Client: The target is the divalent-cation tolerance protein CutA, from Pseudomonadota: MRRVTTLLVLTNLPDQAAARSLAEQLVAARLAACVNILAPCRSVYRWQGEVETADEVPLLIKTSSERFAELAAAIRASHPYELPEVVALEIAAGLPEYLAWVTAETAPSA

The starting design is an 87-residue minibinder: DEEEERAKRMIRKLKRELRRLKRRVRRAIKKGNLKDVDLVIYILLYDFARHVIRKAYETGNYKKFYRQFKQFYRKIRKLIRKLESLD

Computed backbone of the complex, before any changes:
């Protein structure tokens, strides 16, 4: 039986308005416990043979392993980009009460 | 110019599909057939697409956003087809 873990999920949106909308909907639907909307960054990447740059707004999303598949599906299906960045890192350690809160806030509906 | 007019035509197509999506979502809610994840996808698609259209209007530069219009058009139609299969 797999145990529930807590995840830090990274994704980028093209502007502040999109970032706020995603953050609010993910929290409202209990797909995330918390979303930090960071200051804009400059992204540099290769796409279709060319090096491109873009200004983006990073999001740090705290969620549980139970909700990741639904979270990723929601982002992929709605995102302005064809291949959105959605990367999860397992949280190796944290304040136990905080991690328990993340799991509780993202528990699937009974 | 030709690129700008093509982008404006895509906006019209996109607005039409947003209206269709809204009707399909309302119908699915009424029937109790809408999954929570699909509701989230609808809300985000609706909001993101309208946001990009608003940006194009505010800047007057429609061709700048053409790729995004096409991406939203495809994603909205995909959700519409999913919801139609529930009928």

Consultant: All structures and binding outcomes here are computational predictions, not measurements.

Client: What happens to binding when the binder carries I to Y at position 41?

Consultant: Predicted binding deteriorates sharply. I41, on the binder's second helix, rests against the target's A74 and A77, while the tyrosine variant has no reliable bound pose. Those small alanines probably let the helix come too close to leave room for a ring.

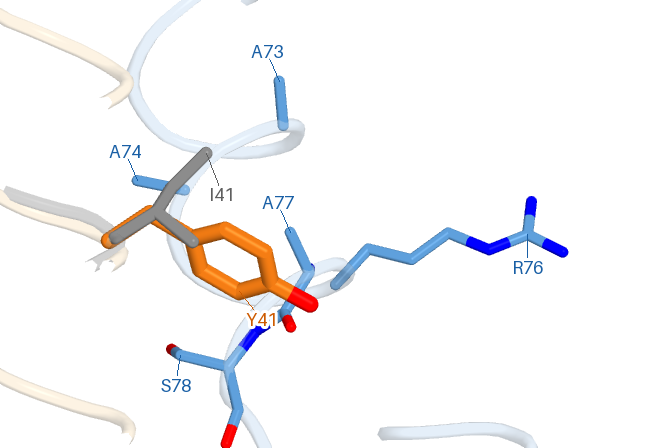
I to Y at position 41 is overlaid on the earlier pose, with the old side chain gray, the new one orange, and target residues including A74 and A77 blue. In every panel, a dashed line is a polar contact in that particular model; the discussion ignores those that don't recur across predictions.

Client: I to W at position 41 would impair recognition of the target. True?

Consultant: True, predicted recognition is badly impaired. Tryptophan is larger still, and no dependable arrangement replaces the packing on target A74 and A77. That again suggests limited space.

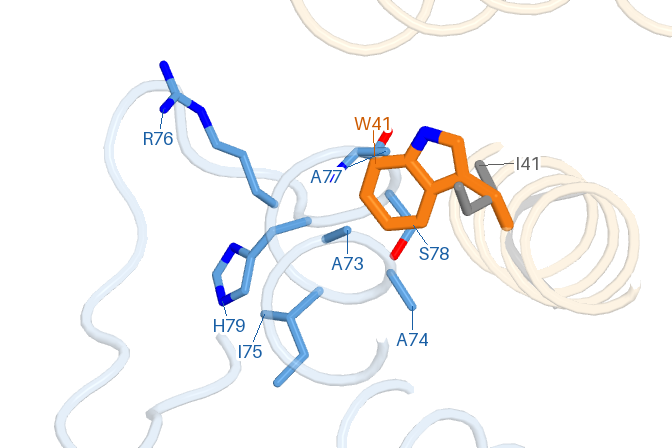
I to W at position 41 is overlaid on the earlier pose near target A74, A77 and S78.

Client: Is F to H at position 72 an upgrade?

Consultant: No, a large predicted downgrade. F72, on the binder's third helix, lies against target P80, and with histidine the binder cannot be placed with confidence. A more polar ring is probably a poor partner for proline's nonpolar surface.

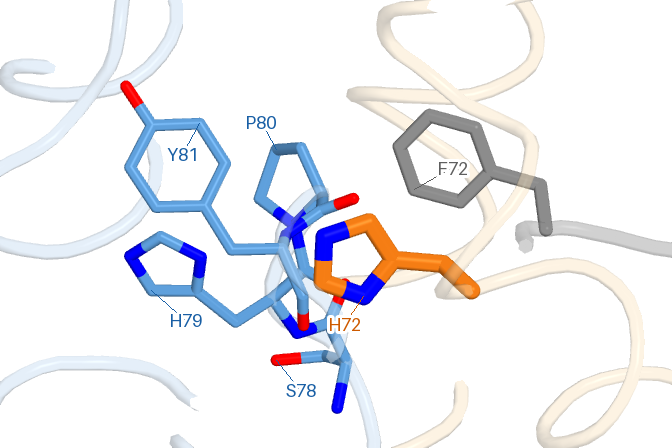
F to H at position 72 is overlaid on the earlier pose beside target H79, P80 and Y81.

Client: Would H to N at position 51 be a gain or a loss for binding?

Consultant: A large predicted gain, and this variant becomes the current lead. On the second helix, H51 leans on target A17, whereas N51 hydrogen bonds to target D15. The short amide seems well placed to donate to that carboxylate, though binder F48 loses contact with target S21.

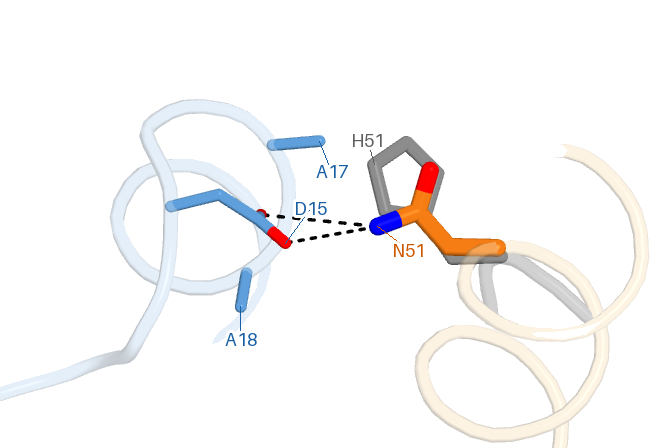
H to N at position 51 is shown with target D15, A17 and A18.

Client: I only have budget for variants that improve binding. Does F to G at position 72 qualify?

Consultant: It doesn't; predicted binding drops steeply. Glycine removes the side chain that covers target P80, and no convincing pose remains. Its flexibility may also weaken the helix.

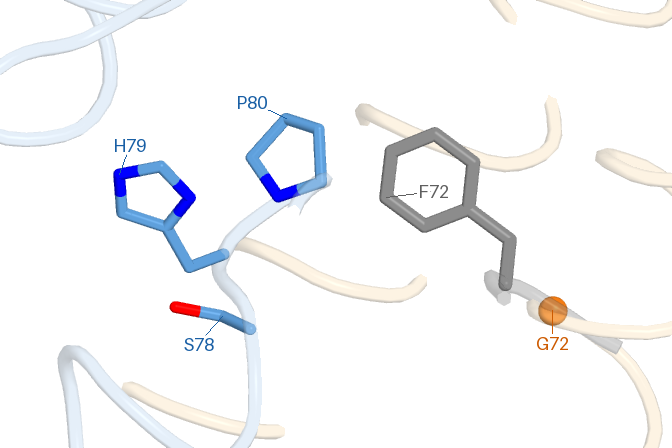
F to G at position 72 is shown with target S78, H79 and P80.

Client: What happens with L to M at position 44, L to F at position 45, D to A at position 47 and K to Y at position 55 together?

Consultant: Binding is expected to deteriorate greatly. In the current lead's second helix, L44 sits among target S21, L22, Q25 and S78. Binder L45 meets target S78, D47 grazes target S21, and K55 forms a salt bridge with target D15. The variant has no trustworthy pose. Crowding and the lost charge pair are plausible causes, but no single change can be blamed.

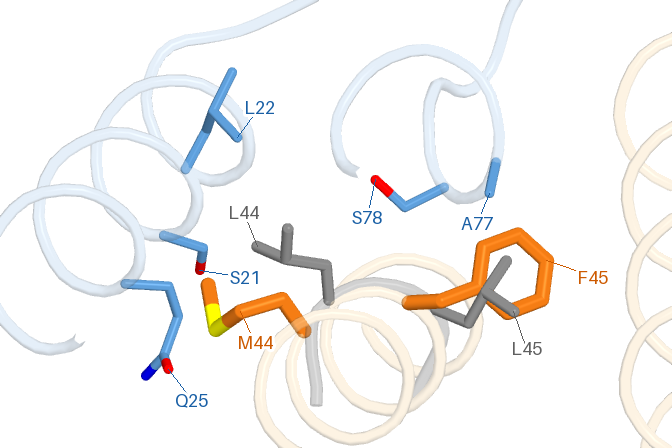
L to M at position 44 and L to F at position 45 are overlaid on the earlier pose near target L22, Q25 and S78.

Client: Combining V to F at position 37, I to V at position 41, N to G at position 51 and K to R at position 55 would impair recognition. True?

Consultant: Not true; predicted recognition stays steady, and the current lead stands. Along the second helix, F37 extends valine's contact with target A74 to E70 and A73, while V41 keeps target A77 but loses A74. G51 gives up the hydrogen bond to target D15, although R55 preserves the salt bridge there. Binder F48 also shifts from target P80 to L13 and H79. Gains and losses may be cancelling.

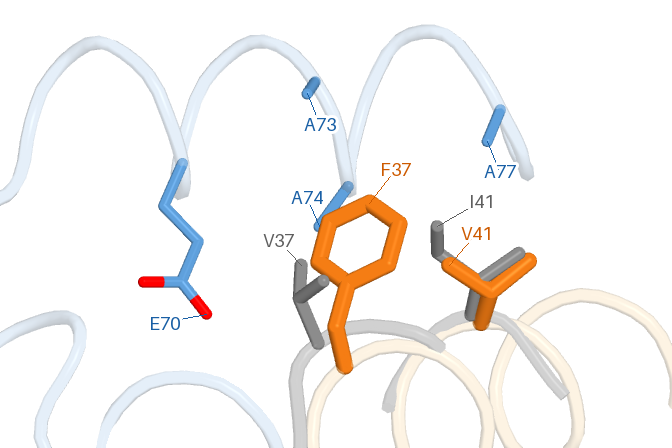
I to V at position 41 and V to F at position 37 are shown with target E70, A73, A74 and A77.

Client: Is L to I at position 44 an upgrade?

Consultant: No, a severe downgrade in the predictions. Leucine nestles among target S21, L22, Q25 and S78, but its isomer yields no credible complex. Isoleucine branches nearer the backbone, so shape appears to matter here even when size and greasiness are preserved.

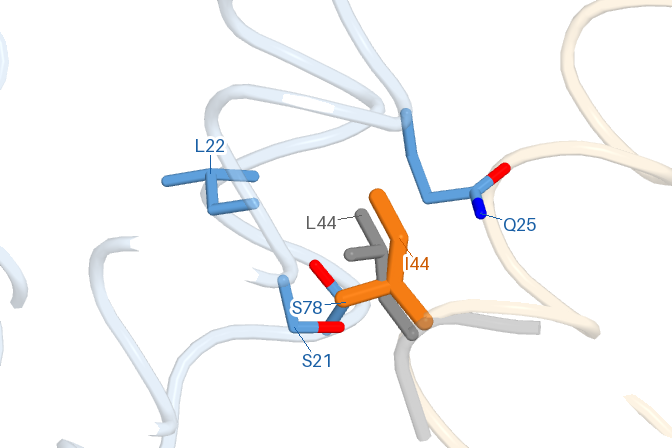
L to I at position 44 is shown with target S21, L22, Q25 and S78.

Client: Would N to K at position 51 be a gain or a loss?

Consultant: A predicted loss. Lysine touches target A17 and hydrogen bonds to its backbone and to target S21, but asparagine's bond to D15 disappears. Despite its positive charge, it forms no salt bridge with that aspartate, perhaps because the long side chain overshoots it.

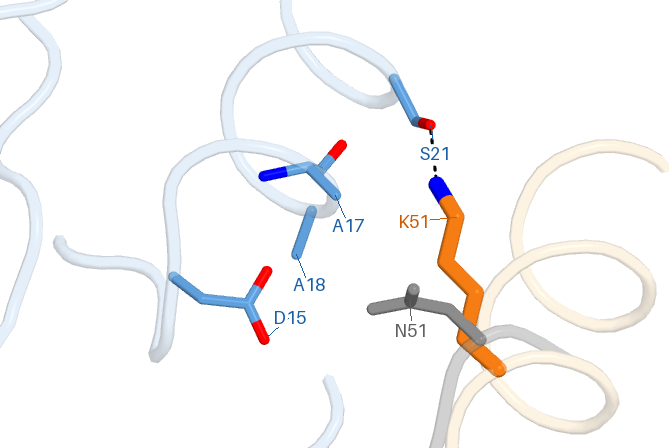
N to K at position 51 is shown with target D15, A17 and S21.

Client: Does L to F at position 44 qualify for my budget?

Consultant: It doesn't; computed binding falls a long way. Leucine's fit between target L22, Q25 and S78 gives way to an uncertain pose. The rigid ring is probably too broad for a site that already appears selective about shape.

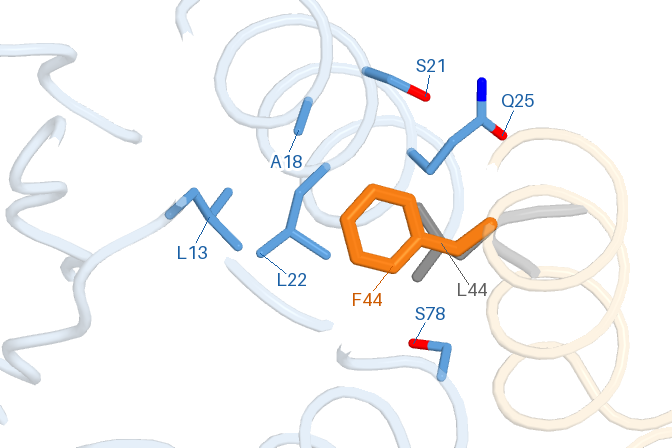
L to F at position 44 is shown amid target S21, L22, Q25 and S78.

Client: What happens when the binder carries V to L at position 40?

Consultant: Predicted binding improves, making this the current lead. V40, on the second helix, only skims target Q25, A29 and A74, whereas leucine settles against Q25 and A74. Its extra reach likely closes a gap. Elsewhere, binder Q71 gains contact with target Y81 and binder K75 with target S78, while binder L44 loses target S21.

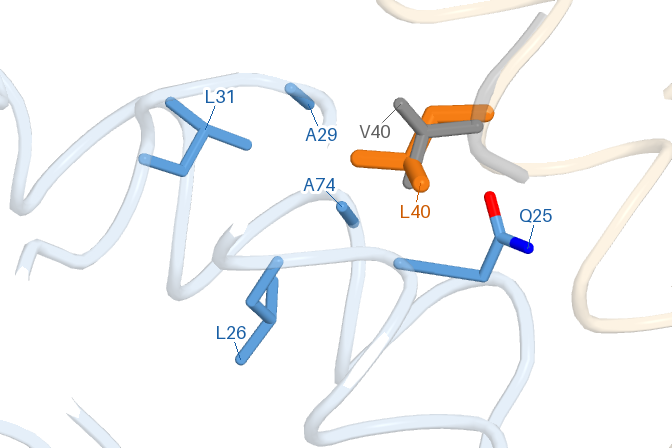
V to L at position 40 is shown with target Q25, A29 and A74.

Client: Q to F at position 68 would impair recognition. True?

Consultant: True, modelled recognition suffers greatly. Q68, on the third helix, touches target P80, and phenylalanine reaches Y81 as well. Binder Q71 gains a hydrogen bond to the backbone of target E82, while binder K75 loses its packing on target S78. These contacts don't explain so large a drop.

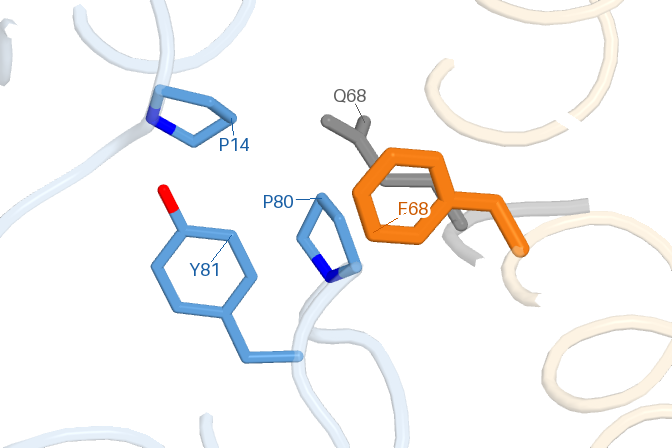
Q to F at position 68 is shown with target P14, P80 and Y81.

Client: Is I to N at position 43 an upgrade?

Consultant: Yes, a predicted upgrade, and it becomes the current lead. I43, on the second helix, presses on target Q25. Asparagine hardly reaches that residue, but binder D47 now hydrogen bonds to it. Removing nonpolar bulk may let the glutamine find a polar partner one helical turn along.

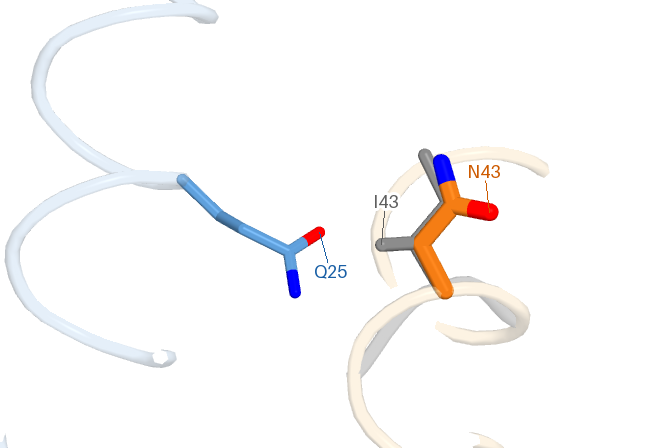
I to N at position 43 is shown with target Q25.

Client: Would I to T at position 80 be a gain or a loss?

Consultant: Neither one, by prediction, so it isn't kept. This third-helix position has no lasting contact with the target as either isoleucine or threonine.

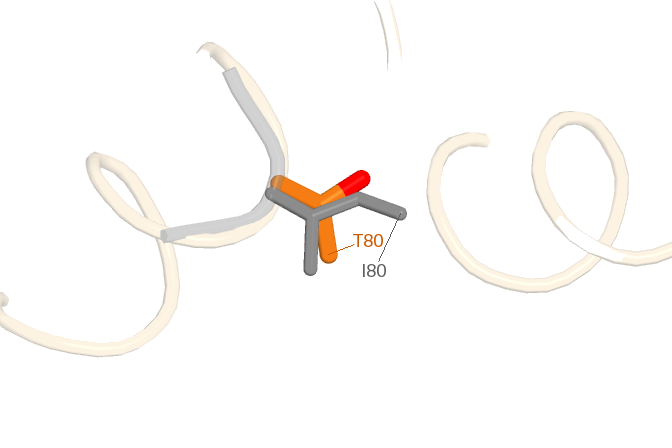
I to T at position 80 is shown with no target residue close enough to draw.

Client: Does K to R at position 70 earn a place in my budget?

Consultant: It doesn't; expected binding is flat, and the current lead stays. The change preserves a positive charge on the third helix, and neither side chain steadily engages the target.

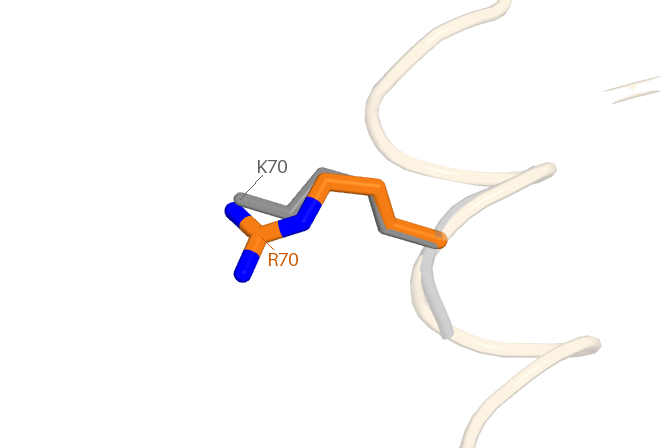
K to R at position 70 is shown with no target residue nearby.

Client: What happens to binding with F to L at position 72?

Consultant: It is predicted to improve, and this variant takes over as the current lead. Leucine keeps the contact with target P80. Binder F48 gains target L13 and H79, and binder D47 gains target S21, while binder Q71 leaves P80. Given the histidine and glycine results, the site seems to need a substantial nonpolar side chain, and leucine may let its neighbours settle better than phenylalanine does.

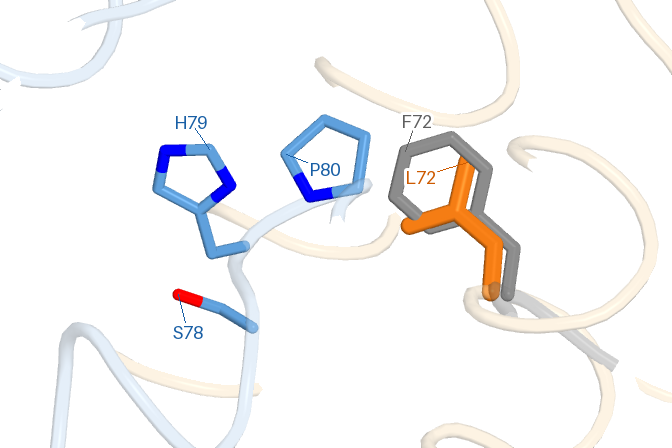
F to L at position 72 is shown with target S78, H79 and P80.

Client: Together, V to Q at position 37, K to R at position 70, Q to A at position 71 and K to R at position 78 would impair recognition. True?

Consultant: Not true; predicted recognition improves, and the whole set enters the current lead. Where binder V37 simply rests on target E70, Q37 hydrogen bonds to its backbone. On the third helix, A71 retains glutamine's contacts with target Y81 and E82, and binder positions 70 and 78 have no steady target contact before or after. The new hydrogen bond may contribute, but its effect isn't isolated.

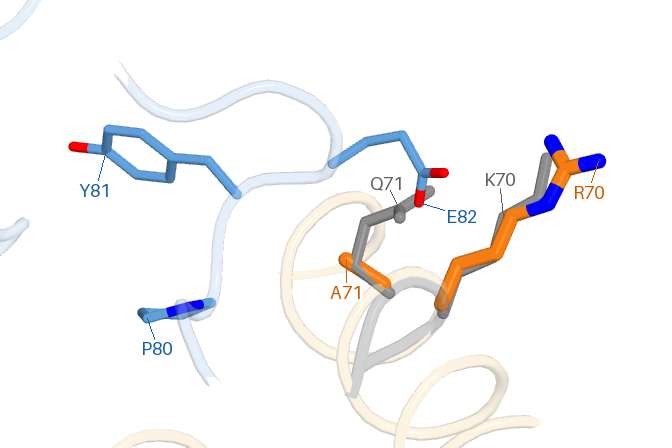
Q to A at position 71 and K to R at position 70 are shown with target P80, Y81 and E82.

Client: Is it an upgrade to combine R to K at position 26, Q to S at position 37, T to S at position 59 and R to K at position 74?

Consultant: No, more of a predicted sidegrade, so it isn't carried forward. Binder S37 loses the backbone bond and only brushes target E70, and binder L40 loses a contact with target A29. Binder positions 26 and 59 stay off the interface, while position 74 still grazes target E82. The bond from Q37 therefore looks dispensable, at least in this combination.

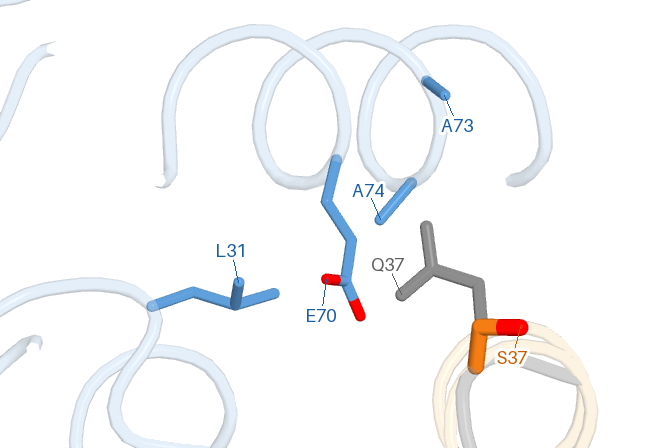
Q to S at position 37 is shown with target L31, E70, A73 and A74.

Client: Would R to H at position 67 be a gain or a loss?

Consultant: Neither one in the predictions, and the current lead stands. R67, on the third helix, forms a salt bridge with target E52, whereas histidine only skims target P80. That bridge may add little, as is common when water competes for the charges.

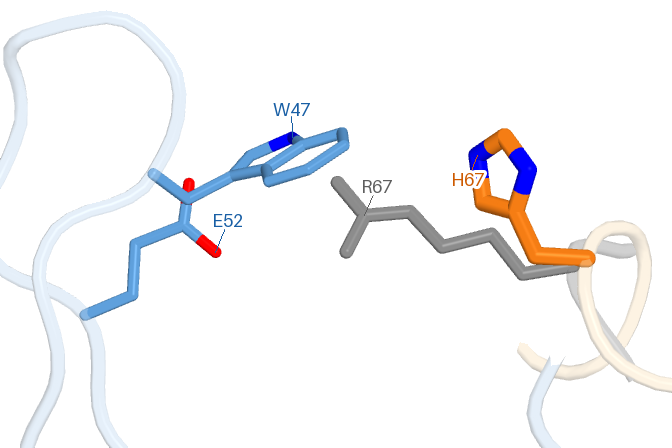
R to H at position 67 is shown with target W47 and E52.

Client: Which design comes out best overall?

Consultant: The current lead, with this sequence: DEEEERAKRMIRKLKRELRRLKRRVRRAIKKGNLKDQDLLIYNLLYDFARNVIRKAYETGNYKKFYRQFRALYRKIRRLIRKLESLD

It differs from the start by Q37, L40, N43, N51, R70, A71, L72 and R78. Its predicted binding is far better, and its interface is modelled with confidence.

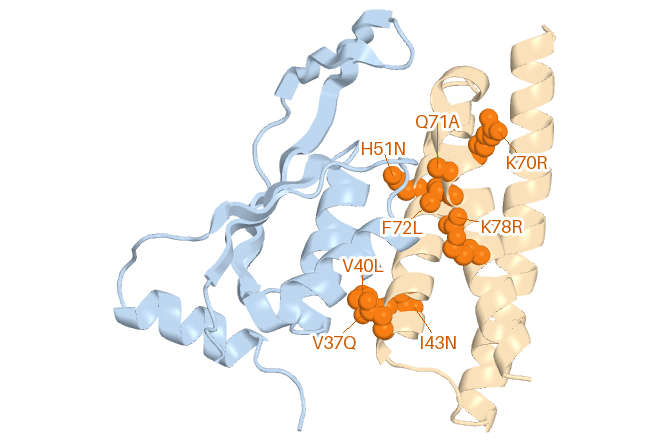
The whole final complex shows the target in pale blue and the binder in pale orange, with side chains that differ from the start as orange spheres.

Client: What does this target want from a binder?

Consultant: The predictions favor a closely fitted nonpolar core on the binder's second and third helices. That means leucine at 44 against target L22, Q25 and S78, leucine at 40 reaching target Q25, a compact residue such as isoleucine at 41 over target A74 and A77, and leucine at 72 on target P80. Binder F48 packs broadly and K75 hydrogen bonds to the backbone of target R76, H79 and Y81, though no variant tests either position.

Around that core, they favor polar partners: asparagine at 51 and a positive residue at 55 for target D15, and asparagine at 43 with D47 bonding to target Q25. Binder positions 37, 67, 70 and 80 look more forgiving.

They argue against large aromatics at 41, isoleucine or phenylalanine at 44, lysine at 51, phenylalanine at 68, and histidine or glycine at 72. Added contacts alone don't ensure better predicted binding; the side chain's shape and polarity need to suit the site.